Antibody Fv interface on a RelE/ParE family toxin

A glutamine on a helix, ringed by the starting antibody's heavy-chain loops, is the landmark of this site on a type II toxin-antitoxin system RelE/ParE family toxin. Every structure here, and every verdict on whether binding rises, falls or holds, comes from computation rather than measurement.

Target: MKVVWSPLALQKLGDAAEFISLDNPVAAEHWVNEVFDKTDLLSSMPEMGRMVPELPHTNYREILFGHYRIIYSLSHEIRVLTVRSCRQILTESDV

Starting Fv: VH: EVKLQESGGGLVQPGGSLKLSCATSGFSISWYLMYWVRQTPEKRLEWVAYILARIDLEYYPDTVKGRFTISRDNAKNTLYLQMSRLKSEDTAMYYCARYDSSGALAYWGQGTTVTVSS VL: DIVLTQSPSSLSASLGDTITITCHASQNGSSYFSWYQQKPGNIPKLLIYKGSNLETGVPSRFSGSGSGTGFTLTISSLQPEDIATYYCQQTYDLRLTFGGGTKLEIK

The two are predicted to dock like this:
């Protein structure tokens, strides 16, 4: 099953990496690589993320990675929808 | 202040090559999804390349695949578009643009004109 | 690719009118749509992002609506400076696509 990134998810990843890089550029690059490594596992383990508890009526799932939630949908493809801080309240308009 | 400025356009014969540059300031291009978008003489807007923070994430539409190459130099904060085997249908104004986390191409350069004619 | 069909292709209206431009997507794009204004001789300028959000500095007489496959830009109280070409765009997919444009003229 193919993993597809939305442009919003990619730019949200970039925003997070930019924030990390202000303190430690090497850590930011490492973090980005680990996110891609982890999300690549979805191709063989599409249900490894838990259902998004705030959005029980959706097919959205999430992987927790550090202080961030990586939110994806599971249908005919795996689509990474957004990347958000765990500190933020999530509503359906945020996805 | 975010700024983008394209250069390197000009008149070229069919089969020729050009390399466009987009000088950026006010942000680091290494963490941003960057696009080249062209506007044809018929005023249609078309995406022609994008690149992400990681260099191995670059894509092209079929109309330019194999002929155009997007690249960047993070140290110079500069985006490039190498165009080869140019055709008359490549005649356009070429813009570089930055995708914003609001979900749109929020920042555009002034554009550089490429004219492919004999 | 997600094909955007924008209508009308051109429009002539009077000052003070309310006009509507529509955009239809070949696939469900959720709310990931934007609208751009390009005045003659100028670069495209973002008006509306993520369906209905007004970009900073854009007058409130511009509004966007719709989700899924149908999207609308509404301009109320039409002003002379609104002479432009308007483009819809989907940002649901990395392979960004634009509508064909709507050329607005004011009588």
């Amino acid at each position: 099953m193919k993993v597809v990134w939305s442009p919003l998810a990619l730019q949200k990843l970039g925003d997070a990496a930019e924030f990390i890089s202000l303190d430690n550029p090497v850590a930011a690059e490492h973090w980005v690589n680990e996110v891609f490594d982890k999300t690549d596992l979805l191709s063989s383990m599409p249900e490894m993320g838990r259902m998004v508890p705030e959005l029980p009526h959706t097919n959205y799932r999430e992987i927790l990675f550090g202080h961030y939630r990586i939110i994806y949908s599971l249908s005919h493809e795996i689509r990474v929808l957004t990347v958000r801080s765990c500190r933020q309240i999530l509503t359906e308009s945020d996805v | 202040e975010v700024k983008l400025q394209e250069s390197g356009g000009g008149l070229v014969q069919p089969g020729g090559s050009l390399k466009l540059s987009c000088a950026t300031s006010g942000f680091s291009i290494s963490w941003y999804l960057m696009y080249w978008v062209r506007q044809t003489p018929e005023k249609r807007l078309e995406w022609v390349a994008y690149i992400l923070a990681r260099i191995d994430l670059e894509y092209y539409p079929d109309t330019v695949k194999g002929r155009f190459t997007i690249s960047r130099d993070n140290a110079k904060n500069t985006l490039y578009l190498q165009m080869s085997r140019l055709k008359s249908e490549d005649t356009a104004m070429y813009y570089c643009a930055r995708y914003d986390s609001s979900g749109a191409l929020a920042y555009w350069g002034q554009g550089t004109t490429v004219t492919v004619s004999s | 690719d997600i094909v955007l069909t924008q209508s009308p292709s051109s429009l002539s209206a009077s000052l003070g009118d309310t006009i509507t431009i529509t955009c239809h997507a070949s696939q469900n794009g959720s709310s990931y749509f934007s609208w751009y204004q390009q005045k003659p001789g100028n670069i495209p300028k973002l008006l509306i992002y993520k369906g209905s959000n007004l970009e900073t500095g854009v007058p409130s007489r511009f509004s966007g609506s719709g989700s899924g496959t149908g999207f609308t830009l509404t301009i109320s109280s039409l002003q002379p400076e609104d002479i432009a070409t308007y483009y819809c765009q989907q940002t649901y997919d990395l392979r960004l696509t634009f509508g064909g444009g709507t050329k607005l003229e004011i009588k």

Binder residues are marked HC (heavy chain) or LC (light chain) and numbered sequentially along each chain. Unmarked residues, such as that glutamine, Gln11, are the target's.

Mutant 1. HC L57I changes a CDR-H2 residue with no lasting contact, while HC D100N and LC D93T replace CDR3 aspartates that graze Gln11 and Pro7/Arg79, respectively. The set is predicted to disfavor binding strongly. No reliable complex emerges, and such faint contacts do not explain why.

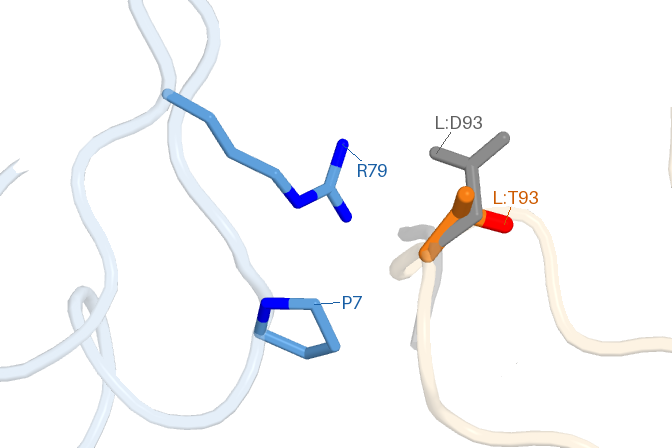
LC D93T overlaid on the earlier pose near Pro7 and Arg79, with the old side chain gray, the new one orange and target residues blue. The close-ups each come from a single predicted structure, whose polar contacts are dashed; the text counts only contacts that most of the models share.

Mutant 2. In CDR-H1, HC S28I replaces a serine brushing Glu18, and HC Y32F a tyrosine that lies against Gln11 and hydrogen-bonds to Glu18. For predicted binding, the pair is highly detrimental. HC Ile28 gains a backbone hydrogen bond to Glu18, but HC Phe32 keeps only the packing. Removing hydroxyls beside a carboxylate may be the cost.

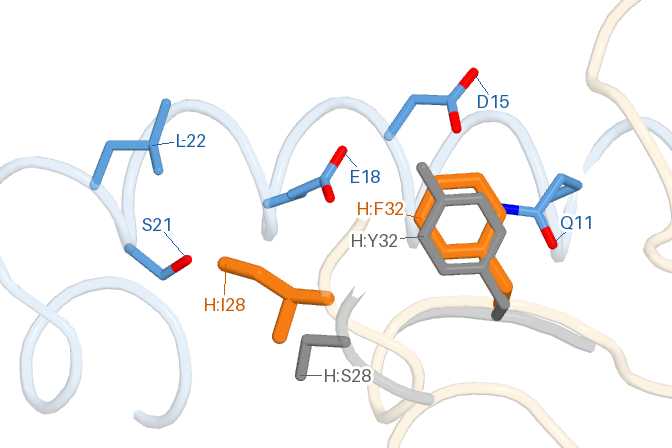
HC Y32F and S28I with Gln11, Asp15 and Glu18.

Mutant 3. HC R54V, HC S101K and LC Y32V replace residues that hydrogen-bond to Asn33, Asp15 and the Val95 backbone, respectively. With these swaps, expected affinity falls sharply. The complex cannot be placed with confidence, perhaps because several polar anchors change at once.

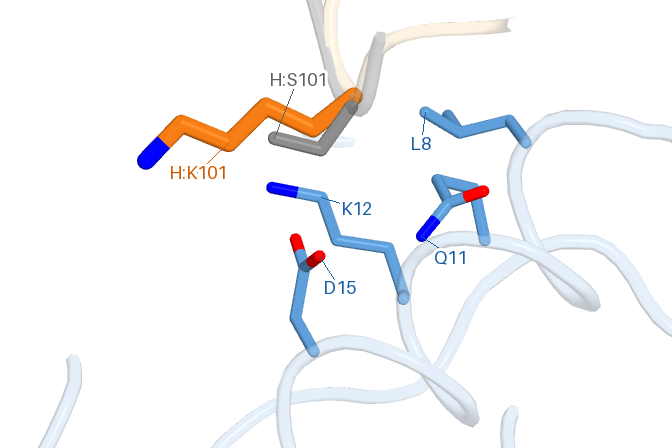
HC S101K overlaid on the earlier pose near Lys12 and Asp15.

Mutant 4. HC L52V shortens a side chain touching Leu10. In CDR-L3, LC Y92W replaces a ring resting on Arg79, and LC D93S an aspartate grazing Pro7 and Arg79. Predicted affinity roughly matches the running best, which stays unchanged. HC Val52 still meets Leu10, and LC Trp92 keeps the packing and backbone hydrogen bond to Arg79 while reaching Leu81. Preserved contacts probably explain the tie.

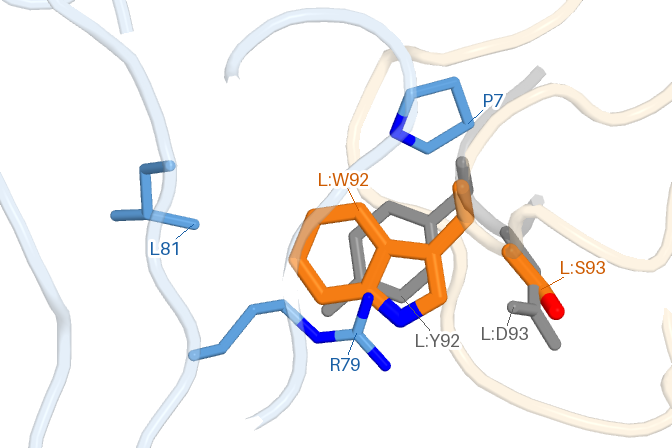
LC Y92W and D93S with Pro7, Arg79 and Leu81.

Mutant 5. HC S30K changes a serine without steady contacts, and HC W31F a tryptophan spanning Gly14, Ala17, Glu18, Ser21 and Ala28. HC Y99L replaces a CDR-H3 tyrosine against Pro7, Leu8 and Gln11. The combination is predicted to favor binding and becomes the running best. HC Lys30 forms a salt bridge with Glu29, HC Phe31 also reaches Glu29, and HC Leu99 retains Pro7 and Gln11. Charge pairing and trimmer side chains plausibly help, though their shares cannot be separated.

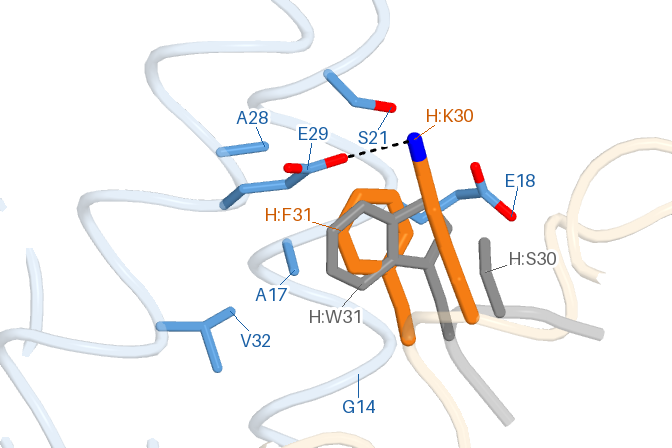
HC W31F and S30K with Ala17, Glu18, Ser21, Ala28 and Glu29.

Mutant 6. HC R54F replaces an arginine that now meets Phe36 and pairs with Asp37 and Asp40. HC R98N changes a residue skimming Gln11, and HC S101E one whose backbone bond reaches Lys12. For modelled binding, the trio is very damaging. The binder repositions, HC Phe54 moves to Ala17 and Val32, and HC Ser28 releases Glu18. Removing positive charge and adding negative charge probably suits this acidic face poorly.

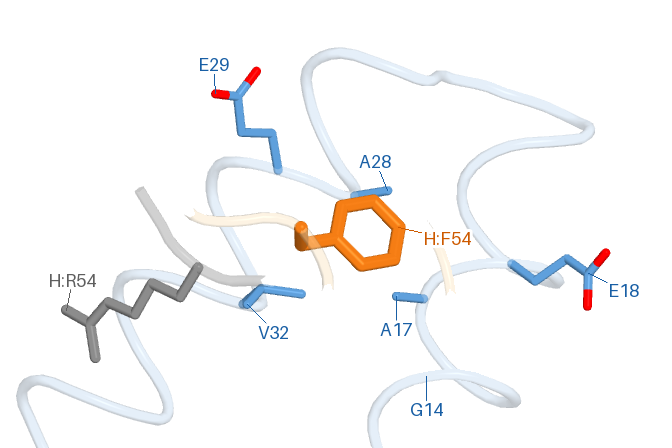
HC R54F near Ala17 and Val32, with the old binder overlaid on the new pose.

Mutant 7. HC Y32F removes the hydroxyl from a tyrosine now hydrogen-bonded to Asp15, and HC R54K replaces the arginine paired with Asp37 and Asp40. With both in place, predicted affinity drops steeply. No dependable pose results. Lysine preserves the charge, so suspicion leans toward the missing hydroxyl.

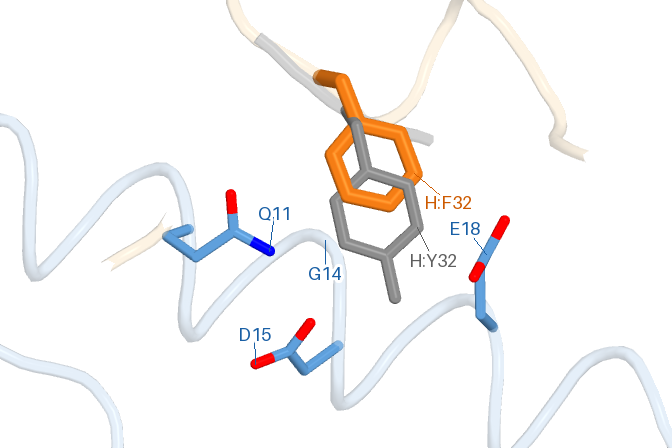
HC Y32F with Gln11, Gly14, Asp15 and Glu18.

Mutant 8. HC F31L replaces the ring spanning Ala17 to Glu29, HC L33I a leucine touching Leu10, and HC R54I the salt-bridging arginine. Computed affinity is far below the running best. The binding geometry is uncertain; losing both a broad ring and a charge is a plausible cause.

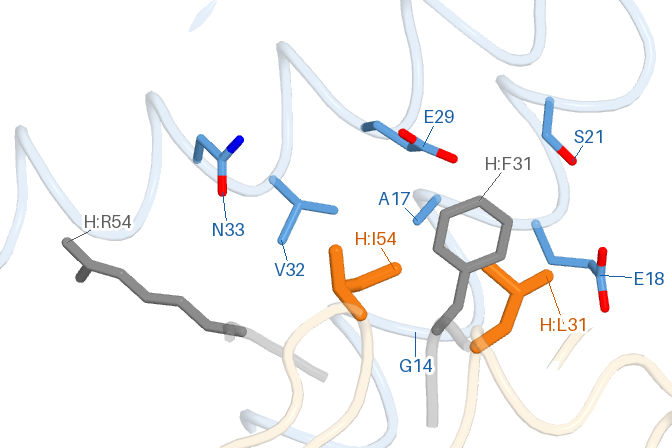
HC F31L and R54I overlaid on the earlier pose near Ala17, Glu29, Val32 and Asn33.

Mutant 9. HC L52W enlarges a CDR-H2 residue that only skims Leu10. HC R54K replaces the arginine by Phe36, Asp37 and Asp40, and HC S101T the serine bonded to Lys12. These swaps are predicted to favor binding and are carried forward. HC Trp52 covers Leu10, Leu13, Val32 and Phe36, HC Lys54 hydrogen-bonds to Asn33, and HC Thr101 adds bonds to Lys12 and Asp15. Burying that hydrophobic patch likely contributes, and lysine is evidently acceptable in this company.

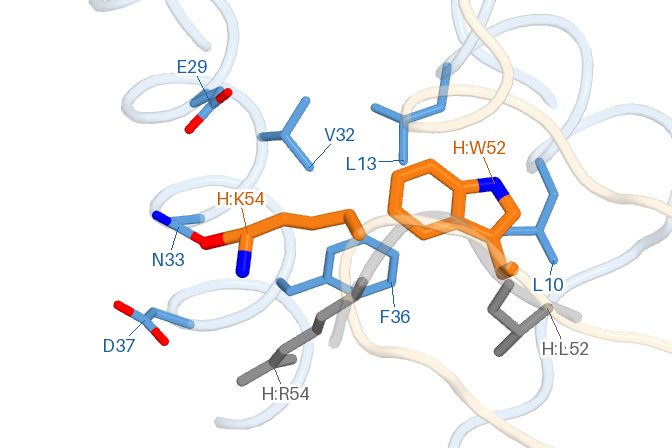
HC R54K and L52W with Leu10, Leu13, Val32, Asn33 and Phe36.

Mutant 10. HC Y32S removes the ring lying along Gln11, Gly14, Asp15 and Glu18, while LC D93T changes a residue brushing Pro7. For predicted binding, this is detrimental. HC Ser32 merely grazes Gln11, and HC Phe31 loses Ser21 and Ala28, although HC Arg98 gains a salt bridge with Asp15. A hydroxyl seems insufficient without the ring's reach.

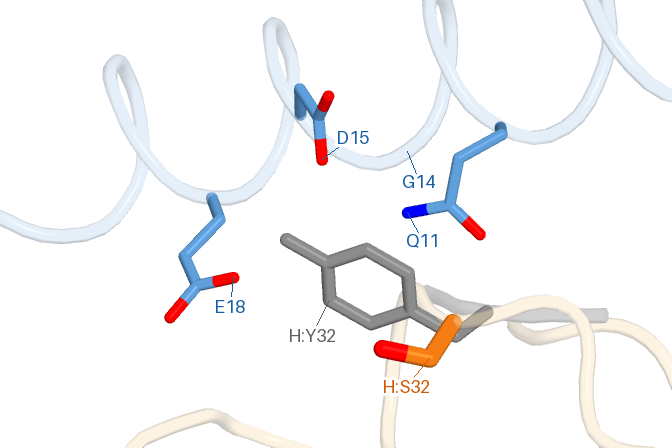
HC Y32S with Gln11, Gly14, Asp15 and Glu18.

Mutant 11. HC S28I replaces a serine now hydrogen-bonded to Glu18, HC Y32F the tyrosine bonded to Asp15, and LC L96A a leucine skimming Pro7. With these swaps, expected affinity falls. HC Ile28 keeps just the backbone bond and some packing, HC Phe32 loses Asp15, and LC Ala96 makes no steady contact. The acidic helix again appears to prefer hydroxyl partners.

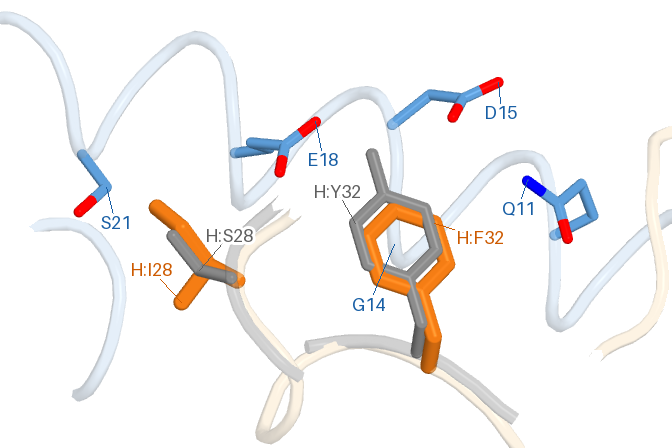
HC Y32F and S28I with Gln11, Asp15 and Glu18.

Mutant 12. HC Y32F alters the Asp15 partner, HC W52I the tryptophan over Leu10, Leu13, Val32 and Phe36, and HC A53P an alanine without steady contacts. Predicted affinity lies far below the running best. No trustworthy pose is found. Losing the hydroxyl and the large ring could account for this without implicating the proline.

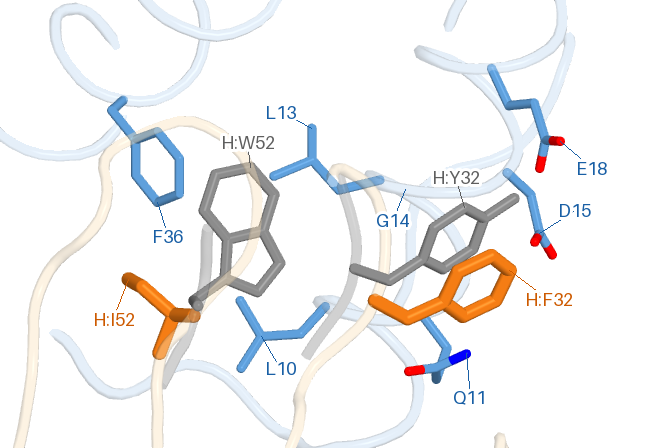
HC Y32F and W52I with Leu10, Leu13, Asp15 and Phe36.

Mutant 13. HC S28I replaces the serine holding Glu18, and LC Y92F a tyrosine that rests on Arg79 and bonds to it through backbone and side chain. The pair is predicted to disfavor binding heavily. The binder moves, LC Phe92 loses the target, and HC Ile28 lacks the side-chain bond to Glu18. Either loss may matter, but tryptophan's earlier tie suggests LC position 92 does not strictly require a hydroxyl.

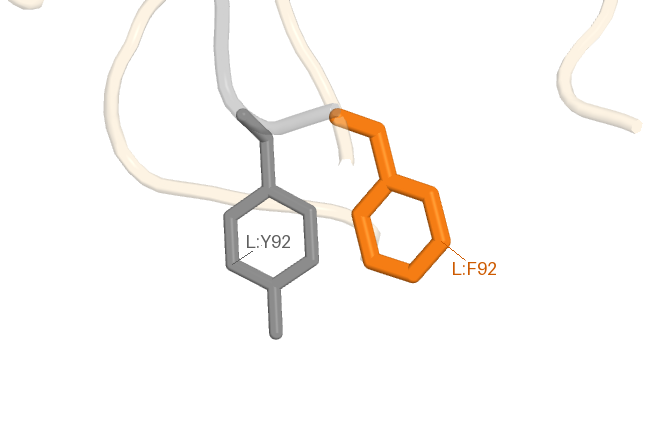
LC Y92F, with the old binder overlaid on the new pose and no target residue near enough to draw.

Mutant 14. HC A53P in CDR-H2 and LC R95A in CDR-L3 both change residues without steady target contacts. For predicted binding, the pair is beneficial, giving a new running best. HC Pro53 meets Leu10, HC Trp52 trades Leu13 for Trp5, and HC Lys30 and HC Lys54 settle against Glu29. Proline may stiffen the loop beside the hydrophobic patch. LC Ala95 remains out of contact, so its contribution is unclear.

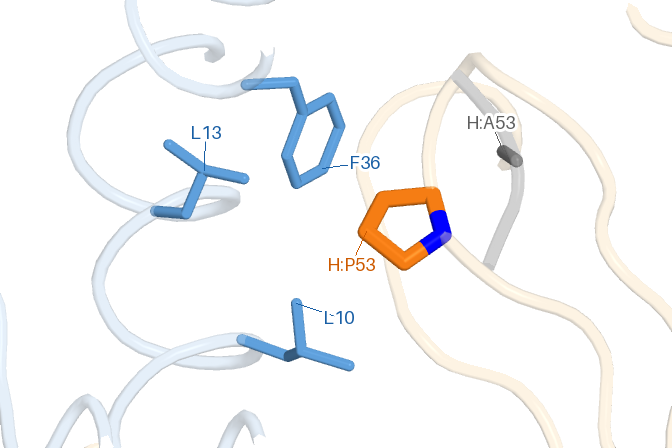
HC A53P with Leu10, Leu13 and Phe36.

Mutant 15. HC F31L replaces the ring over Ala17, Ser21, Ala28, Glu29 and Val32. HC R98D reverses a charge skimming Gln11, and HC L99M changes the leucine against Pro7 and Gln11. With these swaps, modelled affinity falls. HC Met99 keeps those contacts, but HC Leu31 reaches only Ala17 and Glu18, and HC Asp98 has no steady partner. Reduced coverage is a likely cause, possibly compounded by the added negative charge.

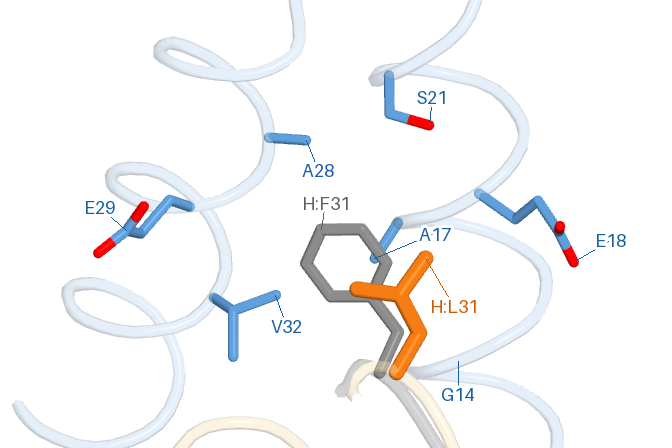
HC F31L with Ala17, Glu18, Ser21, Ala28, Glu29 and Val32.

Mutant 16. HC F27I changes a CDR-H1 residue brushing Glu18, and HC L99Y restores tyrosine at the Pro7 and Gln11 contact. Predicted affinity is greatly decreased relative to the running best. HC Tyr99 keeps both neighbors, but HC Ile27 loses contact, HC Ser28 loses its backbone bond to Glu18, and HC Thr101 loses its side-chain bonds to Lys12 and Asp15. Either swap may be disturbing its own loop.

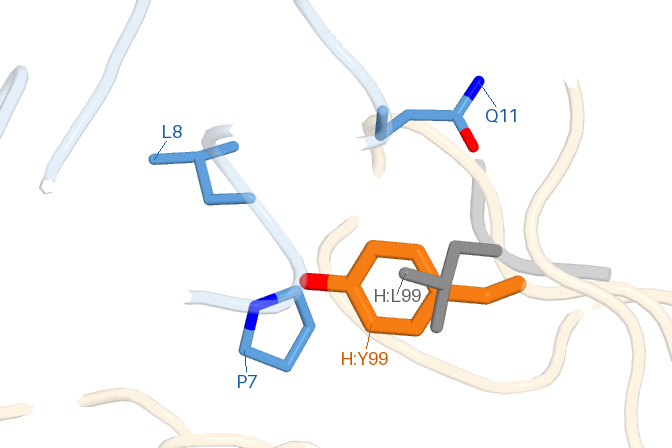
HC L99Y with Pro7, Leu8 and Gln11.

The best design overall is mutant 14, predicted to bind far better than the start, with a confidently modelled interface. It carries HC S30K, W31F, L52W, A53P, R54K, Y99L and S101T, plus LC R95A.

Final Fv: VH: EVKLQESGGGLVQPGGSLKLSCATSGFSIKFYLMYWVRQTPEKRLEWVAYIWPKIDLEYYPDTVKGRFTISRDNAKNTLYLQMSRLKSEDTAMYYCARLDTSGALAYWGQGTTVTVSS VL: DIVLTQSPSSLSASLGDTITITCHASQNGSSYFSWYQQKPGNIPKLLIYKGSNLETGVPSRFSGSGSGTGFTLTISSLQPEDIATYYCQQTYDLALTFGGGTKLEIK

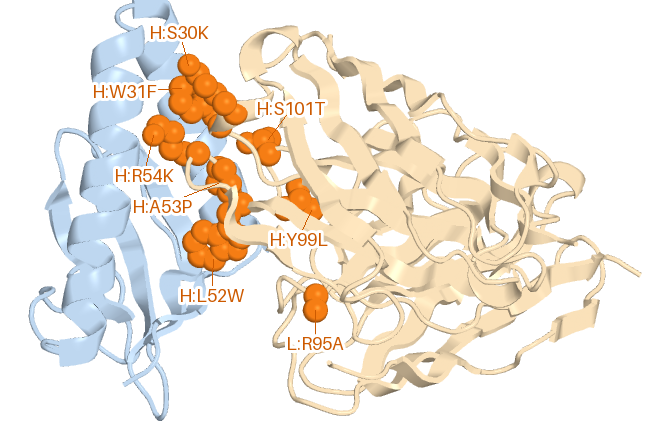
The final complex, with the target pale blue, the binder pale orange and side chains differing from the start as orange spheres.

Although no swap is tested alone, the predictions favor hydroxyl-bearing residues along the Gln11 helix: HC Ser28 for Glu18, HC Tyr32 for Asp15, and HC Thr101 for Lys12 and Asp15. They favor HC Lys30 and HC Lys54 beside Glu29, and HC Phe31 across Ala17, Ala28 and Val32. The hydrophobic patch of Trp5, Leu10 and Phe36 suits HC Trp52, with HC Pro53 alongside, while Pro7 and Gln11 suit a compact HC Leu99. Arg79 takes LC Tyr92, with tryptophan tolerated on the starting design, and pairs with LC Asp93.

The predictions argue against combinations that replace HC Ser28 or HC Tyr32, shrink HC position 31 to leucine, make HC position 54 hydrophobic, charge HC position 101, or remove HC Arg98 near this acidic face.